The target was a DinB family protein from Terrimonas ferruginea.

Target sequence: MHPFSLKAYLTLFEEIMIGRTGEYTWIIDRDPGQGILRSLQELSGKEASTPLRKDGISIASHAGHVNWALDFALTFLNGETPTGKWPDSWKTKDLDEEDWLKLLEQIEDRAEAFRDKVKEREDWSDVQLETGVLAFVPHMAYHLGAIRQLLKELREREV

Starting binder: DDELEEAMAEAAARFRSKGAGNKAAIKLVKQMFKIAKRSGHPRMQEIFVEIANYLKEEAGKIPDKEEQVAIARKMLRVFLKIHDYFQYYRDDDN

Backbone model:
Amino acid sequence: MHPFSLKAYLTLFEEIMIGRTGEYTWIIDRDPGQGILRSLQELSGKEASTPLRKDGISIASHAGHVNWALDFALTFLNGETPTGKWPDSWKTKDLDEEDWLKLLEQIEDRAEAFRDKVKEREDWSDVQLETGVLAFVPHMAYHLGAIRQLLKELREREV
Amino acid sequence: DDELEEAMAEAAARFRSKGAGNKAAIKLVKQMFKIAKRSGHPRMQEIFVEIANYLKEEAGKIPDKEEQVAIARKMLRVFLKIHDYFQYYRDDDN
Repeated sequence: MHPFSLKAYLTLFEEIMIGRTGEYTWIIDRDPGQGILRSLQELSGKEASTPLRKDGISIASHAGHVNWALDFALTFLNGETPTGKWPDSWKTKDLDEEDWLKLLEQIEDRAEAFRDKVKEREDWSDVQLETGVLAFVPHMAYHLGAIRQLLKELREREV
Repeated sequence: DDELEEAMAEAAARFRSKGAGNKAAIKLVKQMFKIAKRSGHPRMQEIFVEIANYLKEEAGKIPDKEEQVAIARKMLRVFLKIHDYFQYYRDDDN
């Protein structure tokens, strides 16, 4: 038995990772209705890799971190101890088209795997695990907000 | 279905036949294929087949890998806008 509504959680997860799936949205603006993956898919590797912050942060930096966070969460859901380090999750940069597209493919595949693991899991007695799973959606919303602002800056520079 | 899979495979094969193969162009077609497969709107699958066939024909005419990627990316951007329309415009004027 799930300590929270599985259907409601998966609805929010789909919206934040992919985007609007119906008439209404819960987390994101109804227009453009784009979640993380959809927001990234229209970008070339060069656009995504453009440094837009003083510390060299780009949209690709956030995408790499999202991909790392999915892997971290999947490792935890598989009953293993994640070994990746948080600062390393931010090191993605200078992606050519092939590597950018590989990153997007990994994000999509890991999001699907995460959804499946949450859906099939029966034992939620570990509060730390439950907290991490529930926290994942608002954590992704944080990154989507950052990505949206960086997209606005990218578009302003291209004009 | 078998038509969607065939269109994907043929477009990918065409991009592979140009030297070392154009992995980026193939991945762009694969992204559109996955979107079409997940779509609840049957028109998205038909549009993907049309785009895949167009790319298959145009890849044979374009020797430059960067130009192949540019055309595939242009098609992906168009496909994403069409997909957004069907996802978000589901009122009475289907």

Every structure and every effect on binding described here was computed, and none was measured.

We began with A24V/K27N/K34E, all in the binder's second helix. A24 had rested against target E97, K27 had lain across target L101 and K102 while pairing with E105, and K34 had formed salt bridges with target E108 and D109. This variant was predicted to impair binding severely, and no reliable complex emerged. Removing positive charge and adding a glutamate probably suited this acidic surface poorly. The starting design remained our template, the best design so far.

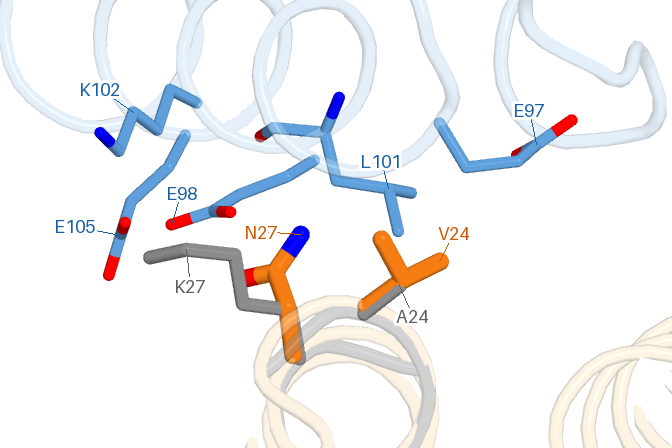
K27N and A24V are overlaid on the earlier pose near target E97, L101 and E105, with old side chains gray, new ones orange and target residues blue. Here and below, any dashes link polar atoms that lie close in one sampled model; the text follows the consensus of the predictions, so the two can differ.

Next came R38N/R73M/H83F. Binder R38 had paired with target E108. In the fourth helix, R73 had hydrogen-bonded to the backbone of target Q41 and L43 and paired with E97, while H83 had hydrogen-bonded to the target's own R38. Predicted binding was greatly impaired, again without a trustworthy pose. The replacements lacked the charge and, in the fourth helix, the hydrogen-bonding groups those contacts presumably required.

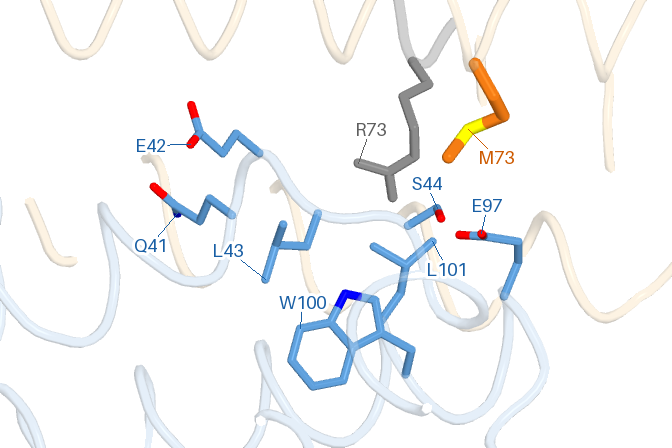
R73M is overlaid on the earlier pose near target Q41, L43 and E97.

K27E/L80T changed the lysine beside target E105 and a leucine nestled against target R38, Q41 and E42. The pair was predicted to impair binding heavily. The binder could not be placed with confidence, but charge repulsion and lost packing were both plausible causes.

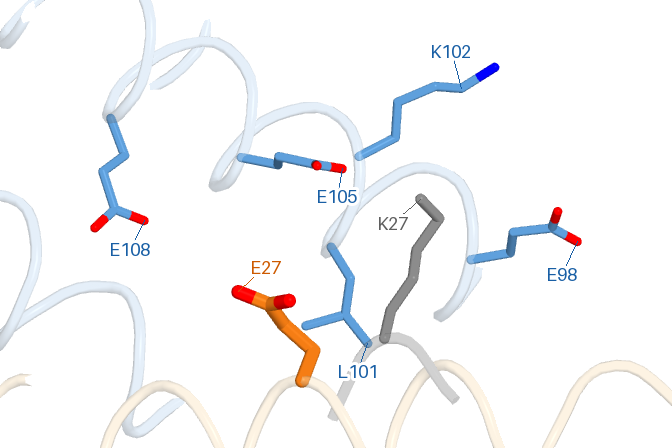
K27E is shown with target L101, K102 and E105.

In E10K/L28Y/Y85E, only L28 had a steady partner, target L101. The prediction was a clear impairment of binding. Y28 kept that contact and hydrogen-bonded to target E97, while binder R73 lost its bonds to the target backbone. That exchange might have been costly, or the other changes might have unsettled the binder's fold.

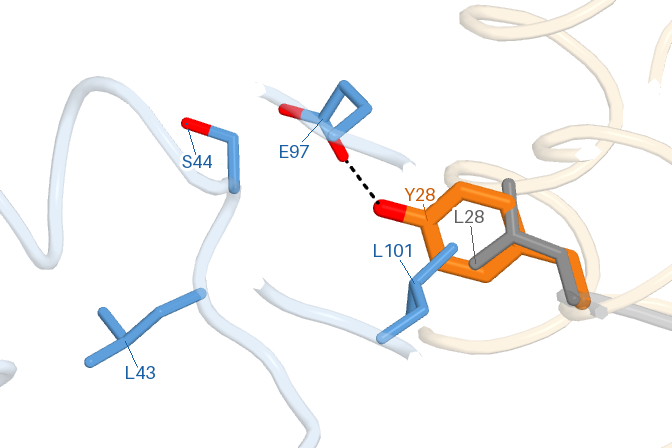
L28Y is shown with target L43, E97 and L101.

A24W/D84V/Q87Y replaced the alanine against target E97, an aspartate engaging target Q34 and R38, and a glutamine bonded to the backbone of target R20. Binding was predicted to be badly impaired, and the pose was uncertain. Valine could not reproduce the aspartate's polar contacts, and the aromatic rings may have been hard to accommodate.

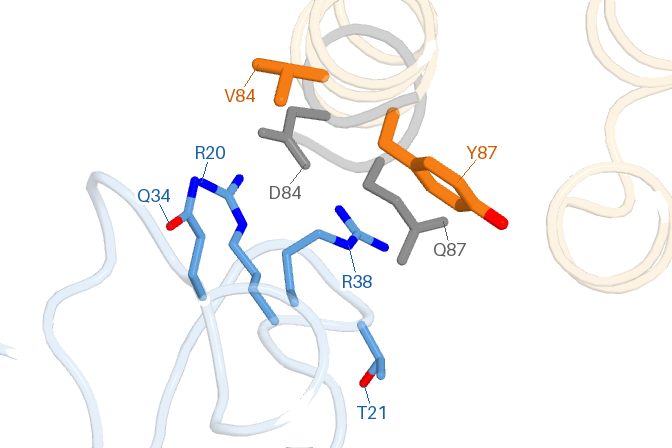
D84V and Q87Y are overlaid on the earlier pose near target R20, Q34 and R38.

K27A/K34E returned to the lysines facing target E105, E108 and D109. A large impairment of binding was predicted. A27 reached only target L101, E34 found no steady partner, and binder A24 slipped off target E97. Lost salt bridges and reduced packing likely both contributed.

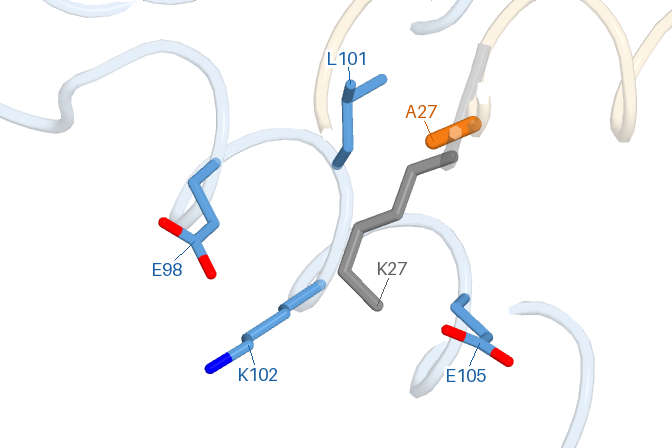
K27A is shown with target L101, K102 and E105.

L28Y/Y88A combined the change beside target L101 with one near the binder's tail, where Y88 had contacted target R20 and G33. Predicted binding was essentially unchanged, so we kept the template. Y28 again gained target E97 as binder R73 lost its backbone bonds. A88 still touched target R20, and the tail made new backbone hydrogen bonds with target G22 and E23, suggesting that it could manage without the ring.

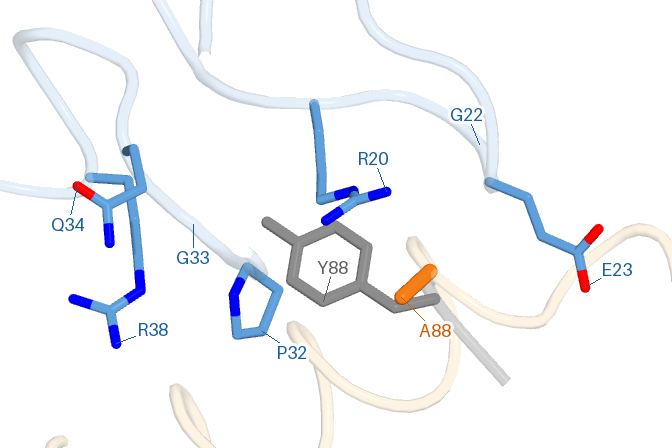
Y88A is shown with target R20, G22, E23 and G33.

R77W/Y88E changed that same tyrosine and an arginine that had engaged target E47 and the backbone of E42. This was predicted to leave binding about the same. W77 made no lasting contact, E88 lay against target R20, and binder R38 picked up target I18. Neither original side chain seemed essential, although compensation was possible.

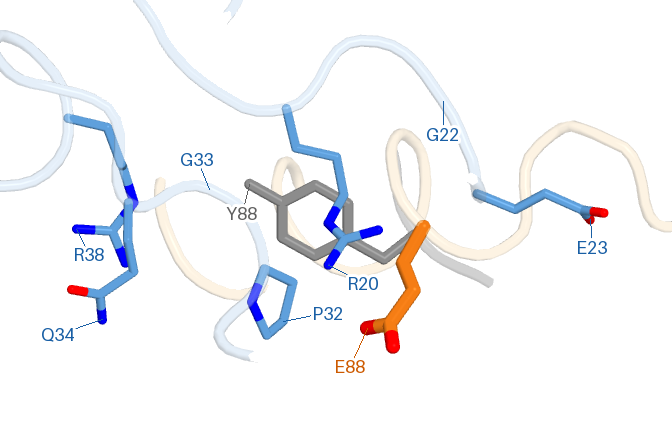
Y88E is shown with target R20 and G33.

K23Y/L28A/Y88R altered residues resting on target E98, L101 and R20, respectively. The combination was predicted to impair binding sharply. Y23 stayed on target E98 and R88 turned to target D31, but A28 only grazed L101. Uncovering that hydrophobic target side chain was a reasonable suspect, though no variant isolated it.

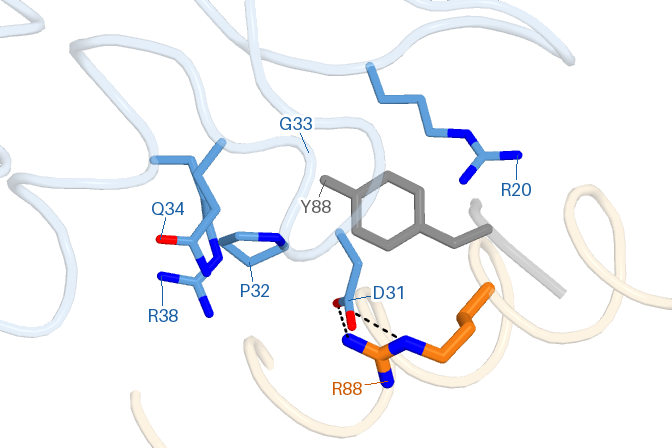
Y88R is shown with target R20 and D31.

R73I/H83E revisited the arginine holding the target's Q41 and L43 backbone and the histidine bonded to target R38. Here predicted binding was profoundly impaired, with no dependable pose. Like methionine, isoleucine could offer no side-chain hydrogen bonds or charge. However, both variants also changed H83, so the arginine's share remained unknown.

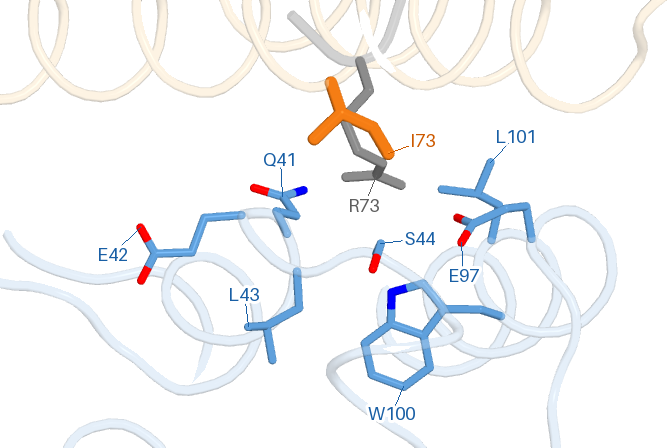
R73I is overlaid on the earlier pose near target Q41, L43 and E97.

K30E/K34R changed one lysine paired with target E105 and another paired with E108 and D109. It was predicted to improve binding and became the template. R34 kept the salt bridges and also lay against target E105 and E108. Elsewhere, binder Q31 gained a hydrogen bond to target Q41, and binder K27 and R38 reached target E98 and I18. E30 sat near the like-charged target E105, so arginine's broader contact was the likelier source of the gain.

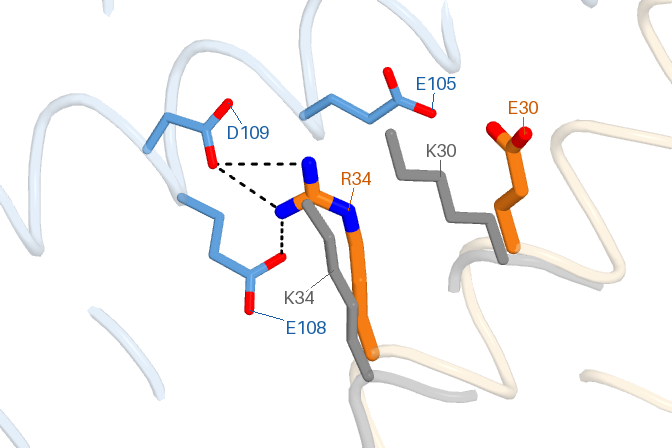
K34R and K30E are shown with target E105, E108 and D109.

On this new template we tried A24I/Q31M/L80F, changing the alanine on target E97, the glutamine bonded to Q41, and the leucine against R38, Q41 and E42. The variant was predicted to impair binding. Each replacement kept its neighbors, but M31 lacked the hydrogen bond, and binder K23 and K27 lost contact with target E98. Extra bulk may have nudged the second helix away.

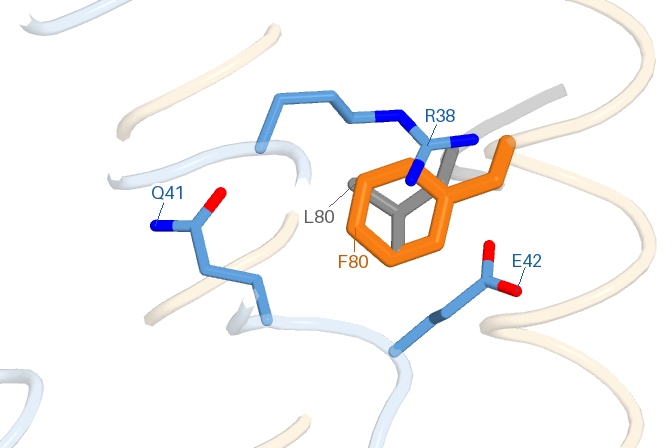
L80F is shown with target R38, Q41 and E42.

L76E/L80F/D84E ran along the fourth helix, where L76 had brushed target Q41, L80 had packed against it, and D84 had held target Q34 and R38. The calculations predicted a drastic impairment of binding and gave no convincing pose. A new negative charge near target E42, or crowding from larger side chains, could have been responsible.

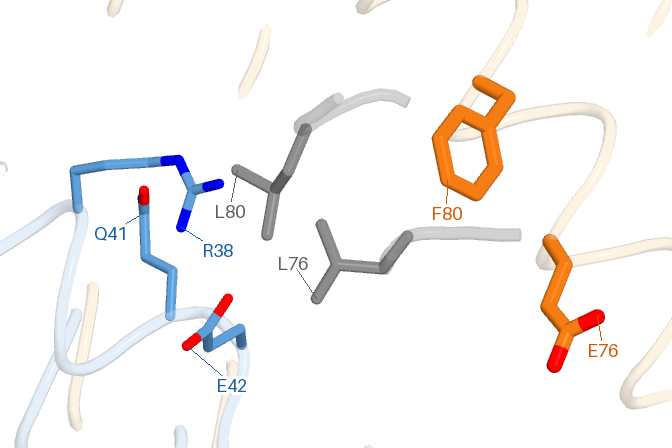
L80F and L76E are overlaid on the earlier pose near target R38, Q41 and E42.

K27L/E30R/E58Q changed the lysine spanning target E98, L101, K102 and E105, the glutamate beside E105, and a third-helix residue with no steady target contact. Binding was predicted to improve, and all three changes entered the template. L27 preserved the lysine's packing, while R30 turned a repulsion into a salt bridge with target E105. The two seemed to divide the work, with leucine supplying nonpolar surface and arginine the charge, though their contributions were not separated.

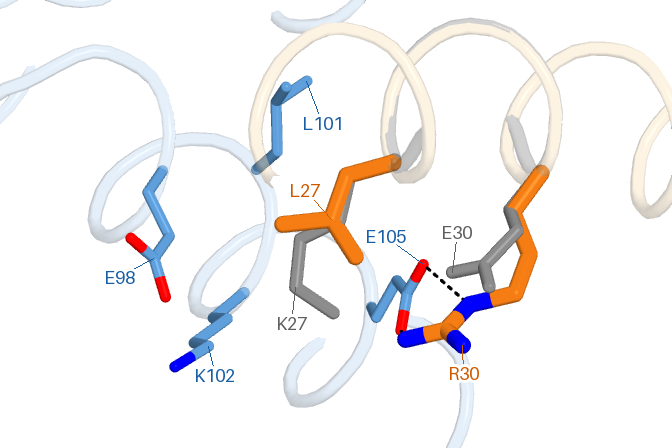
K27L and E30R are shown with target E98, L101, K102 and E105.

L28Y/Q31M/L76N then changed the leucine on target L101 and the two residues beside target Q41. Predicted binding hardly moved, and the template stayed. Y28 hydrogen-bonded to target E97, M31 packed against Q41, and N76 bonded to its backbone. Binder R73 lost its backbone bonds and binder R38 its salt bridge to target E14, so gains and losses may have canceled.

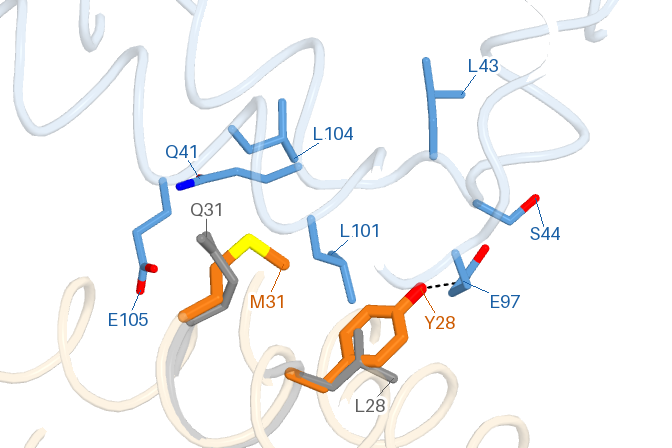
L28Y and Q31M are shown with target Q41, E97 and L101.

L28Y/L76N changed just the leucines touching target L101 and Q41. It too was predicted to make little difference to binding. Y28 and N76 formed the same hydrogen bonds, while binder R73 and Q31 lost theirs. Comparison with the preceding variant suggested that glutamine and methionine served about equally at position 31 in this setting.

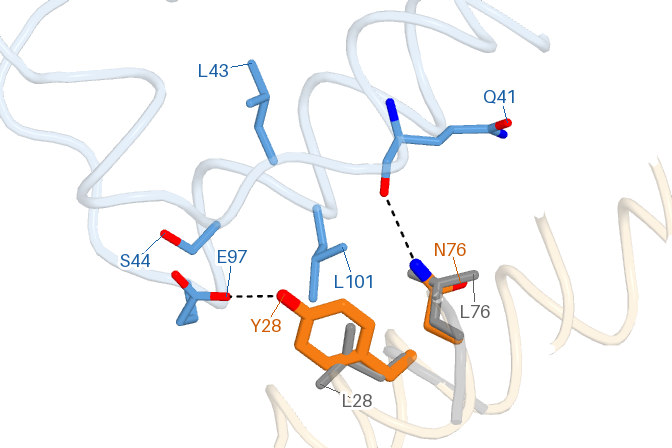
L28Y and L76N are shown with target Q41, L43, E97 and L101.

A24Y/L76H/R77V replaced the alanine on target E97, the leucine skimming Q41, and the arginine engaging E42 and E47. This set was predicted to impair binding. Y24 extended to target L101, H76 remained marginal, and V77 had no steady partner. Binder Q31 lost its hydrogen bond, and binder R38 lost target E14. Since R77 had been replaced earlier at little apparent cost, bulk at position 24 was a possible cause.

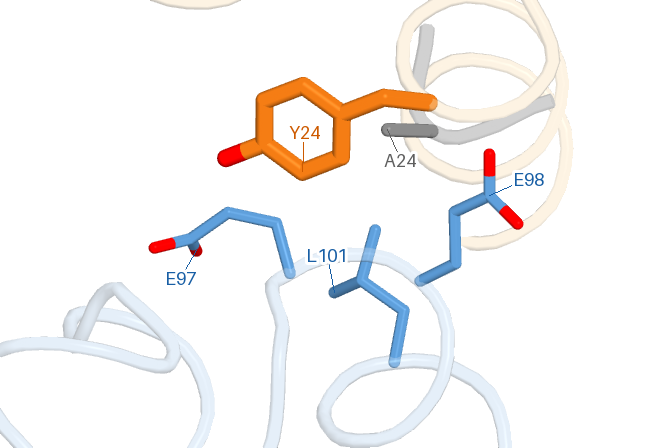
A24Y is shown with target E97, E98 and L101.

L28Y/Q31M paired the changes at the leucine on target L101 and the glutamine bonded to target Q41. No appreciable change in binding was predicted. Y28 bonded to target E97 and M31 reached both Q41 and L104, but binder R73 lost target Q41 and binder R38 lost E14. Every variant with Y28 had disturbed R73, suggesting that the tyrosine gained its hydrogen bond at the arginine's expense.

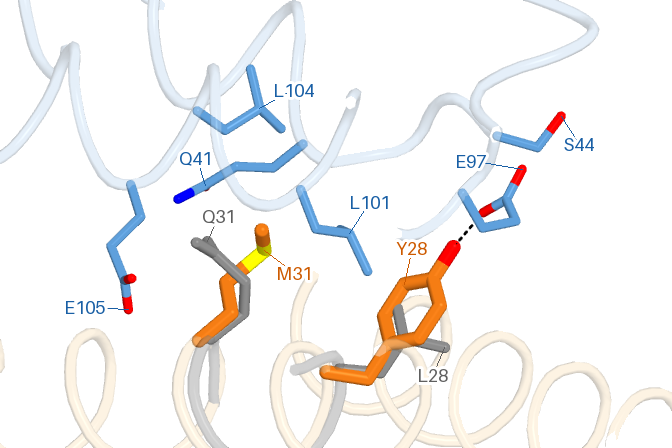
Q31M and L28Y are shown with target Q41, E97, L101 and L104.

The best design overall was therefore the template carrying K27L/K30R/K34R/E58Q. Its interface was modelled with confidence, and it was predicted to improve binding greatly over the start.

Final binder: DDELEEAMAEAAARFRSKGAGNKAAILLVRQMFRIAKRSGHPRMQEIFVEIANYLKEQAGKIPDKEEQVAIARKMLRVFLKIHDYFQYYRDDDN

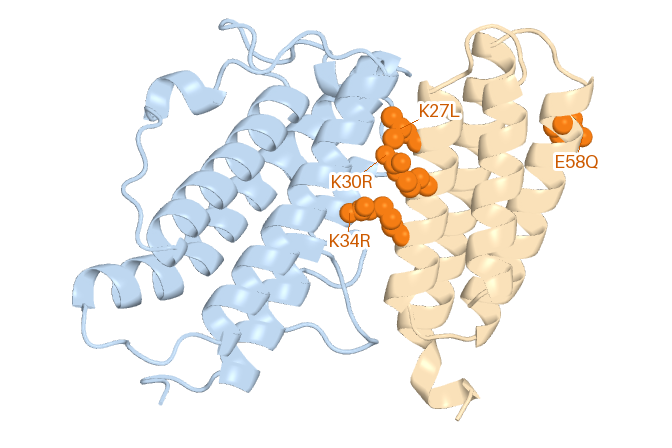
The final complex is shown with the target pale blue, the binder pale orange and side chains differing from the start as orange spheres.

So what did this target want? The predictions favored positive charge along its acidic helix, with binder R30 facing target E105, R34 facing E108 and D109, and R38 among E14, E108 and E112. Beside these, they favored nonpolar cover for target L101, from leucine at binder position 27 and leucine or tyrosine at 28, with a small alanine at 24. On the fourth helix, they favored keeping R73 for target E97 and the nearby backbone, L80 against target R38, Q41 and E42, and D84 for target Q34 and R38. Binder positions 31, 77 and 88 appeared more forgiving.

The variants predicted to bind worse pointed to what to avoid: glutamate at binder position 34, short or acidic side chains at 27, alanine at 28, larger residues at 24, and replacement of L80 or of R73 together with H83. Because the changes always came in groups, those preferences remained inferences.